# Side-chain swaps in a minibinder against a Paracholeplasma NUDIX hydrolase

The starting design was a 64-residue minibinder, modelled with its three helices lying against a NUDIX hydrolase from Paracholeplasma.

Target sequence: MTLFDIYNPKDPFEVQDLIYIKDAIKHYGDLLYERHYMMHFSASAMIFNKDFSKTLMIYHKLYDSWGWTGGHLDGNKDFKAVALKEAKEETGLENFKFLTEEPMSIEVLPVWFHVKKNQAISSHLHLNASYLLIADELDTLSVNEEETNGCKWIPIEEITSFVSEPEMMPIYEKLIKRGRDFEKNHTL

Starting design: QPSLYEYFFRVHDGPRQQIIARKMQKNDQLVEAQKEKNGGTITEEEAKAIMKEVLKELKAALAQ

Here is the predicted structure of the unmutated complex.
């Protein structure tokens, strides 16, 4: 039983990706928590300031692009905890608030062939759940230089100038809309 | 067991996921061609250069 058994898909892409993820769970089970095969779980967070005018992003050297935070579960079955852990490690901030308890999106993401530390890493898929986090843009970064390749508050209207992963932009755009819609519906 | 590309093609009939899957296949084919030229290996710089070109094509294809 995973979060994917109870997640309610919110657009046609999520409907299709959820079918895909459930099929992978049927075939691979708990192997999806490890990195050995052509697909595995990941958890991500899109971080906003309190009024949803800016997002905190990190620089991903693999793609030469600014993007959200996230990482592999590596045996940890708690997607929400992993999303938070990666957000803290990659930005140096400690004070985050989840917008919701459940994931704000799920998606199947491509990971392209690459070489890292002299090891070939075959192309594969991340079966991802994302969360929205709120942080105070005035909080001082407590940065571990080994963990951060660049971290920046980016005005939402400028995001297209910072993001060069073409497959990620629609996901970021929908999360901006979902985050703002949630805030509006829960303050009125 | 389903292949990587079977997962992309099987569950989504929209053109976006099909375009992404085809570009991943192209990238993997270019990587293998480069490995053949190198005698079985590929460097980090070579793999990144291939991916950079394929991602430009993906960006153009998704903008349609």
């Amino acid at each position: 039983m995973t979060l994917f058994d109870i997640y309610n898909p919110k657009d046609p892409f999520e409907v299709q990706d959820l079918i895909y993820i459930k099929d992978a769970i049927k075939h691979y089970g708990d192997l999806l928590y490890e990195r050995h095969y052509m697909m595995h779980f990941s958890a991500s967070a899109m971080i906003f300031n309190k009024d949803f005018s800016k997002t905190l992003m990190i620089y991903h050297k693999l793609y030469d692009s600014w993007g959200w935070t996230g990482g592999h579960l590596d045996g940890n079955k708690d997607f929400k905890a992993v999303a938070l852990k990666e957000a803290k490690e990659e930005t140096g901030l400690e004070n985050f608030k989840f917008l919701t308890e459940e994931p704000m999106s799920i998606e199947v993401l491509p990971v392209w062939f690459h070489v890292k530390k002299n090891q070939a890493i075959s192309s594969h898929l991340h079966l991802n759940a994302s969360y929205l986090l709120i942080a105070d843009e005035l909080d001082t970064l407590s940065v571990n230089e080994e963990e951060t390749n660049g971290c920046k508050w980016i005005p939402i209207e400028e995001i297209t100038s910072f993001v060069s992963e073409p497959e990620m932009m629609p996901i970021y755009e929908k999360l901006i809309k979902r985050g703002r819609d949630f805030e509006k519906n829960h303050t009125l | 067991q389903p292949s990587l590309y079977e997962y992309f093609f099987r569950v989504h009939d929209g053109p976006r996921q099909q375009i992404i899957a085809r570009k991943m296949q192209k990238n993997d084919q270019l990587v293998e061609a480069q490995k053949e030229k190198n005698g079985g290996t590929i460097t980090e710089e070579e793999a990144k250069a291939i991916m950079k070109e394929v991602l430009k094509e993906l960006k153009a294809a998704l903008a349609q």

The binder's first helix lay along target Tyr20, Asp23, Met38 and Leu125. Its second crossed target Pro110 and Ser123, and joined the third in surrounding target Trp112 and Phe113. The third also reached target Asp64 and Pro166.

All structures and effects on binding were computed rather than measured. Each design was built from and compared with the template, the best design up to that point.

## Q1M and H12M

Predicted affinity rose with Q1M and H12M. Neither original loop residue had held a steady contact, whereas Met1 lay against target Tyr28 and Tyr37, and Met12 against target Tyr20 and Val108. Flexible, nonpolar methionine plausibly suited these largely aromatic surfaces, although neither swap could be credited alone. Both entered the template.

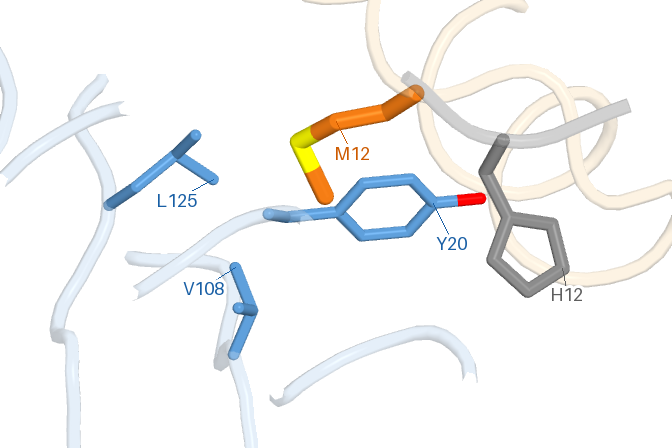
H12M near target Tyr20, Val108 and Leu125, with the old binder laid onto the new pose (old side chain gray, new orange, target residues blue). Here and below, any dashes link polar atoms that lie close in one sampled model; a bond that most other predictions lack is treated as absent in the text.

## M24Y and K59I

M24Y with K59I caused a large fall in predicted affinity. In helix 2, Tyr24 kept methionine's contacts with target Pro110 and Trp112 and added hydrogen bonds to both and to Glu167. In helix 3, Ile59 touched target Pro166 as lysine had. Binder Met12 lost its packing, suggesting that accommodating the ring disturbed distant contacts. Neither swap was kept.

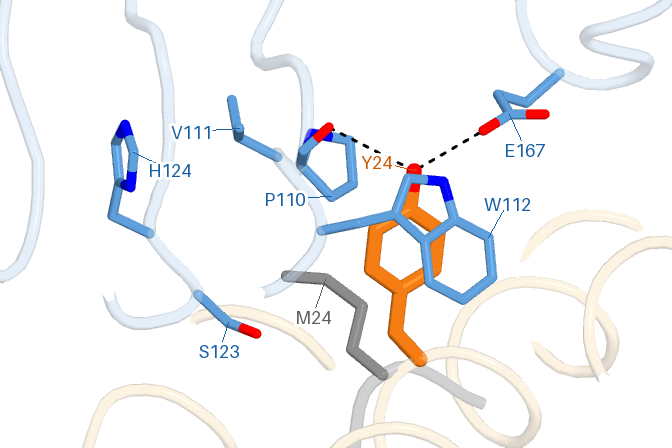
M24Y among target Pro110, Val111, Trp112 and Glu167.

## D28A and L55R

Predicted affinity fell steeply with D28A and L55R, leaving the template unchanged. Alanine removed the hydrogen bond from Asp28, in helix 2, to target Ser123. In helix 3, Arg55 stayed on target Trp112 but exchanged leucine's Pro166 contact for Tyr63 and salt bridges to Glu165 and Glu167. The new charge pairs apparently could not offset the losses.

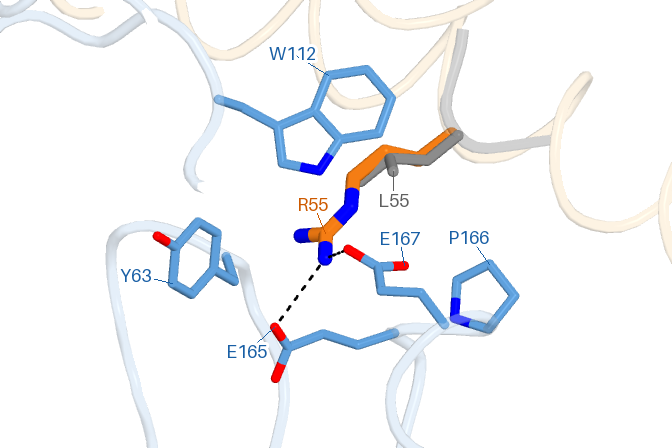
L55R beside target Tyr63, Trp112, Glu165 and Glu167.

## I20A and V31N

The helix 2 swaps I20A and V31N lowered predicted affinity greatly and were discarded. Ile20 had covered target Pro110, and Val31 target Phe113. Shrinking one and making the other polar may have weakened hydrophobic packing, but the binder could not be placed reliably, so its new contacts were unknown.

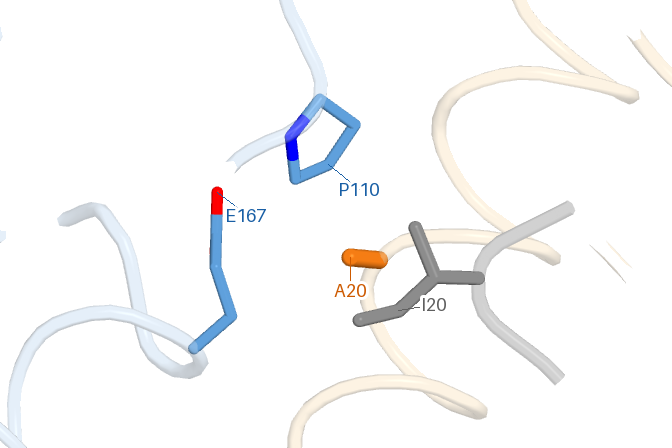
I20A with target Pro110 and Glu167.

## L4Y and D13E

With L4Y and D13E, predicted affinity fell. Tyr4, in helix 1, hydrogen-bonded to target Ser123 and His124 but lacked leucine's contact with Leu125. In the following loop, Glu13 bonded to target Tyr20, as aspartate had, and reached Gln16. Binder Met12 meanwhile left target Tyr20 and Val108, so polar gains may have cost nonpolar packing. The template stood.

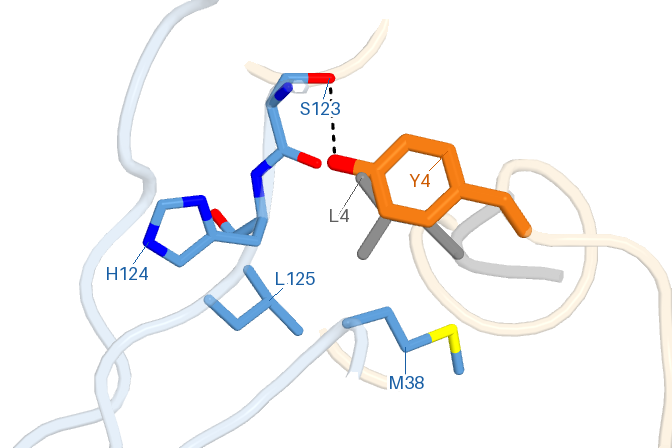
L4Y near target Met38, Ser123, His124 and Leu125.

## D28N and L58R

A sharp fall in predicted affinity ruled out D28N with L58R. Arg58, in helix 3, formed a salt bridge with target Glu167 in place of leucine's packing against Trp112 and Pro166. Asn28, though similar to aspartate in size, lost the bond to target Ser123. Both designs replacing Asp28 had thus fared badly, but each also turned a leucine into arginine, leaving the cause unresolved.

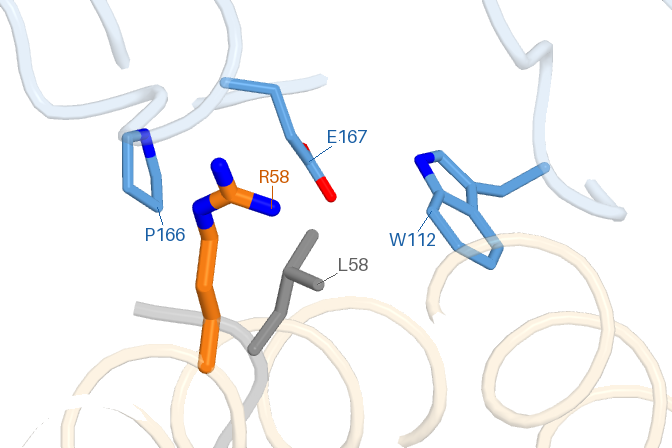
L58R beside target Trp112, Pro166 and Glu167.

## P2E and L62A

Predicted affinity fell after P2E and L62A, near opposite ends of the binder, and the pair was dropped. Pro2 had grazed target Tyr28 and Met38, while Glu2 brushed only Met38. Ala62 lost leucine's light contact with target Pro166 and Glu167, and binder Leu55 also left Pro166. Reduced cover of that proline was one possible cause.

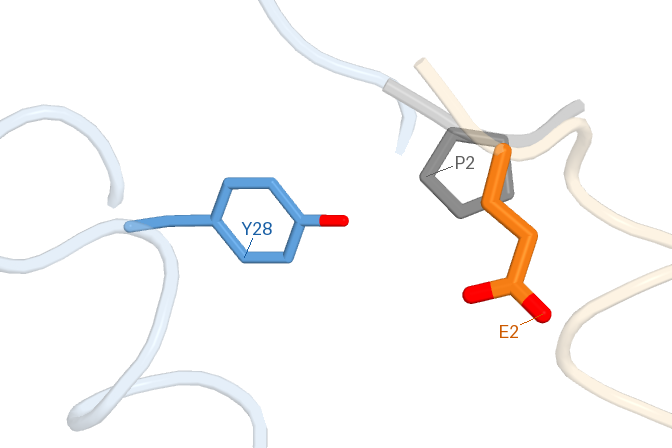
P2E near target Tyr28.

## E44W and K59V

E44W and K59V, both in helix 3, reduced predicted affinity. Trp44 extended glutamate's contact with target Val115 to target Leu62 and His114, and Val59 remained on target Pro166. Elsewhere, binder Met51 lost target Leu62 and binder Arg16 lost target Phe13, so the large ring may merely have redistributed packing. Neither swap was retained.

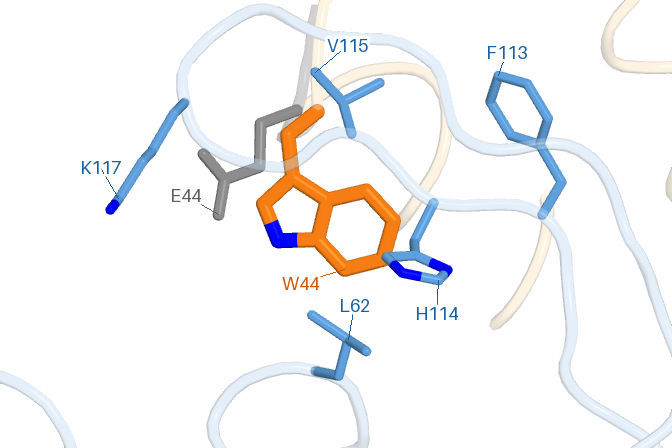
E44W near target Leu62, His114 and Val115.

## M1W and K48N

Predicted affinity declined with M1W and K48N, and the template was kept. Trp1 rested on target His27 instead of Tyr28 and Tyr37. In helix 3, Lys48 had bonded to the backbone of target Lys61 and paired with Asp64; the shorter, neutral asparagine only skimmed target Leu62. Either loss could have contributed.

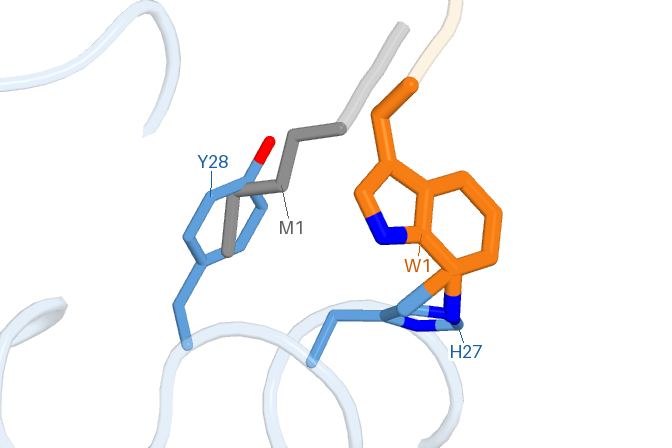
M1W near target His27 and Tyr28, with the old binder laid onto the new pose.

## F8V and M24F

Combining F8V with M24F made predicted affinity fall. Val8, in helix 1, still touched target Leu125, and Phe24 added target Val111 and Ser123 to methionine's contacts. However, binder Tyr7 lost its hydrogen bond to target Asp23, and binder Met12 left target Tyr20. As with tyrosine, a ring at position 24 accompanied distant losses. The pair was set aside.

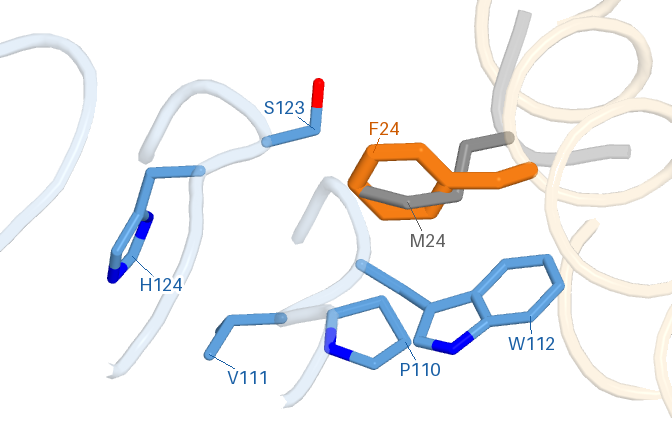
M24F among target Pro110, Val111, Trp112 and Ser123.

## D13G and R16L

D13G and R16L lowered predicted affinity and were not adopted. Gly13 lost aspartate's hydrogen bonds to target Tyr20, and Leu16, in helix 2, did not maintain arginine's contact with target Phe13. Binder Met12 and Gly14 also let go of Tyr20, perhaps because the added glycine loosened the loop.

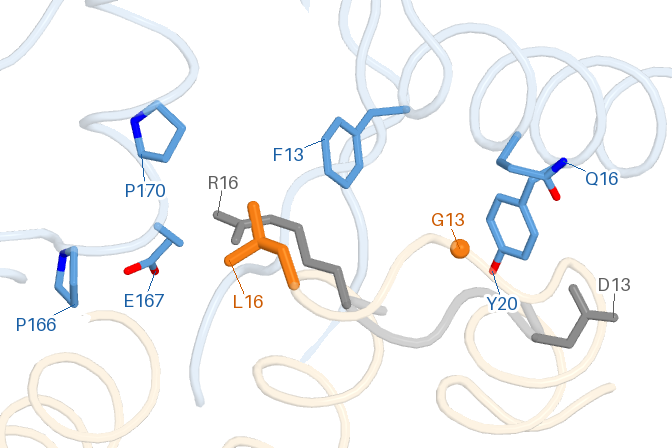
R16L and D13G with target Phe13, Gln16, Tyr20 and Pro170.

## F8I and V31L

Predicted affinity fell with F8I and V31L. Like their predecessors, Ile8 touched target Leu125 and Leu31 target Phe113, so local contacts offered no explanation. Helix 1 contacts did rearrange, with binder Leu4 losing target Leu125 and binder Tyr7 its bond to target Asp23. The template remained as before.

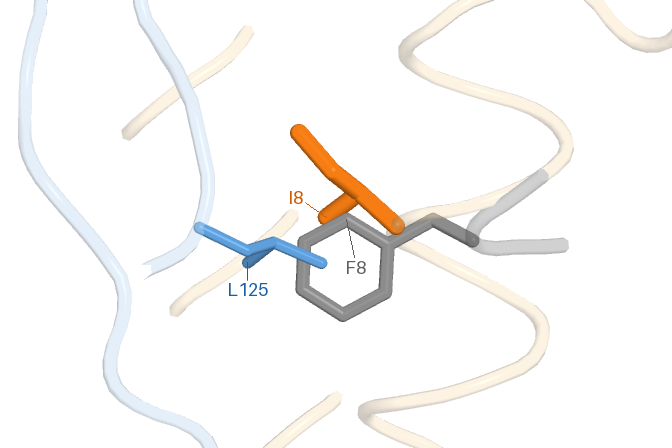
F8I beside target Leu125.

## M24L and V54A

The design carrying M24L and V54A had lower predicted affinity and was rejected. Leu24 retained target Pro110 and Trp112 and added Ser123, while Ala54, in helix 3, still reached Trp112. Binder Asp13 and Gly14 lost backbone bonds to target Tyr20. Branched leucine or small alanine may have fitted less snugly around the tryptophan.

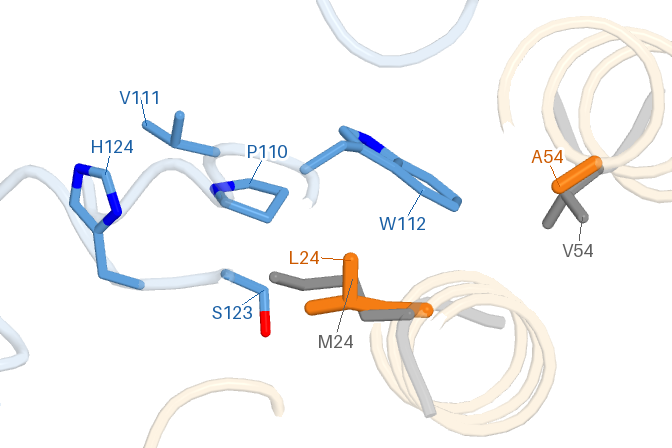
M24L and V54A around target Pro110, Trp112 and Ser123.

## Y5N and N27Y

Y5N and N27Y sent predicted affinity far below that of the template, which stayed in place. Asn5, in helix 1, lost tyrosine's faint contact with target Ser123. Tyr27, in helix 2, kept target Trp112 and added packing and a backbone hydrogen bond at Phe113. Binder Met1, Leu4 and Tyr7 all lost contacts, suggesting a less well seated first helix.

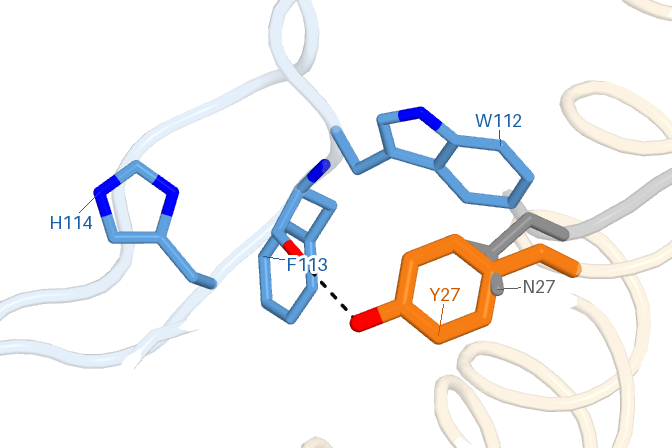
N27Y beside target Trp112, Phe113 and His114.

## P2E and M51R

P2E with M51R raised predicted affinity, and both were carried forward. In helix 3, Met51 had lain against target Leu62, Tyr63 and Trp112. Arg51 kept Trp112 and hydrogen-bonded to the backbones of target Leu62 and Phe113, a role suited to its long stem and polar tip. The backbone of Glu2 bonded to target Tyr37. Since P2E had also appeared in a poorer design, arginine seemed the likelier contributor, although it was never tested alone.

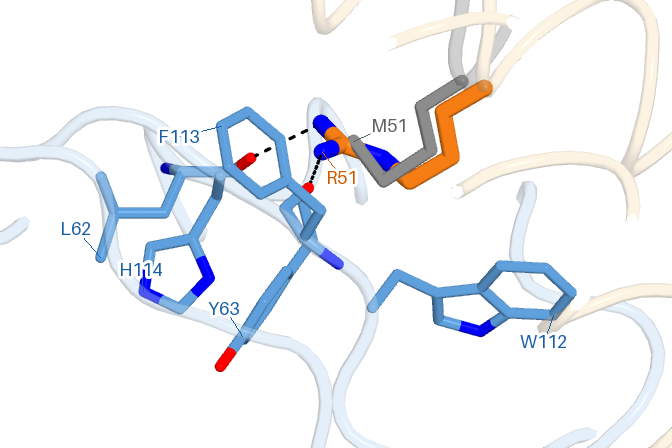
M51R among target Leu62, Tyr63, Trp112 and Phe113.

## M12H and A21M

Predicted affinity rose with M12H and A21M, giving a new template. The restored His12 kept target Tyr20, gave up Val108 and Leu125, touched Gln16 and hydrogen-bonded to Asp17. In helix 2, Met21 reached target Leu125, where alanine had made no steady contact. Methionine may have taken over this nonpolar patch, freeing position 12 for polar partners.

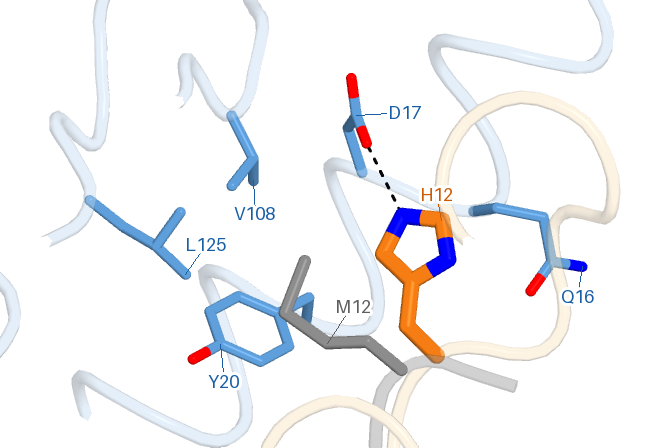
M12H near target Gln16, Asp17, Tyr20, Val108 and Leu125.

## L4V and L55K

L4V and L55K left predicted affinity essentially level and were not taken up. Val4 held target Met38 and Leu125 but lost His124. Lys55 stayed on target Trp112 and traded Pro166 for salt bridges to Glu165 and Glu167. A positive charge therefore seemed tolerable here, casting more suspicion on D28A in its earlier pairing with L55R.

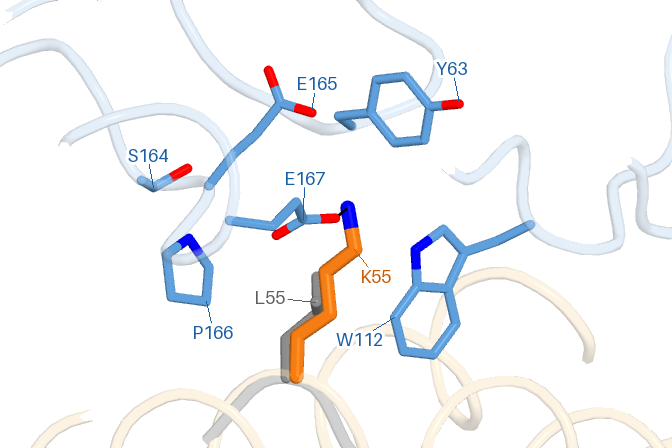
L55K beside target Trp112, Glu165, Pro166 and Glu167.

## H12N and D13W

A fall in predicted affinity followed H12N and D13W, so neither was kept. Asn12 lost histidine's contacts with target Gln16, Asp17 and Tyr20. Trp13 covered target Tyr20 and Val108 but gave up aspartate's backbone bond to Gln16. The added bulk apparently did not make up for the loop's polar contacts.

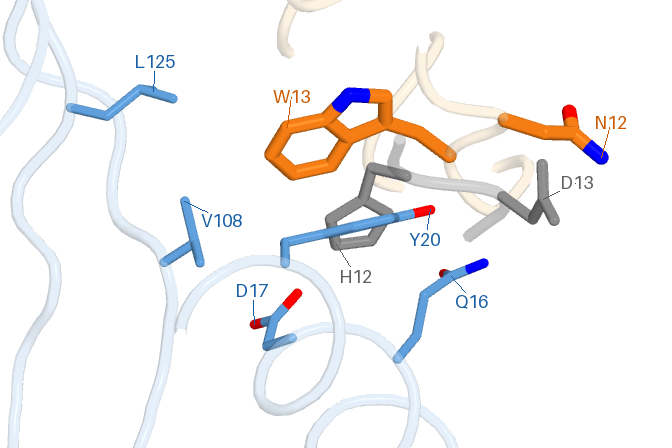
D13W and H12N near target Gln16, Asp17, Tyr20 and Val108.

## The final design and what the predictions favored

The best design was the template reached with M12H and A21M, which differed from the start by Q1M, P2E, A21M and M51R. Its predicted affinity was far higher than the start's, and its interface was modelled with confidence.

Final design: MESLYEYFFRVHDGPRQQIIMRKMQKNDQLVEAQKEKNGGTITEEEAKAIRKEVLKELKAALAQ

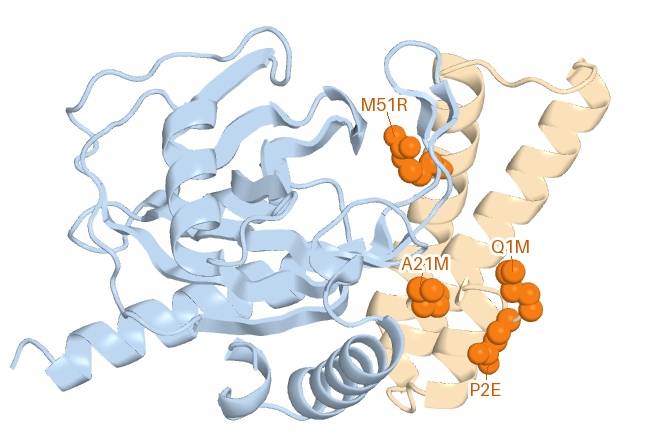
The final complex, with the target pale blue, the binder pale orange and side chains differing from the start as orange spheres.

Because swaps came in pairs, preferences at single positions remained inferences. The predictions favored aliphatic side chains around target Pro110, Trp112, Phe113 and Pro166, supplied by binder Ile20, Met24, Val31, Val54 and Leu58, with leucine or lysine at position 55. Around this core they favored precise polar partners: binder Asp28 for target Ser123, binder Lys48 for target Asp64, and binder Arg51 for the target backbone. On the neighboring surface, they favored binder Tyr7, Phe8 and His12 around target Tyr20, with nonpolar binder residues 4 and 21 covering target Leu125.

The predictions disfavored designs with rings at binder positions 24 or 27, a truncated residue 20 alongside a polar residue 31, or replacements for Asp13, Asp28 or Lys48. Extra local contacts were often insufficient when the first helix or its following loop lost hold of the target.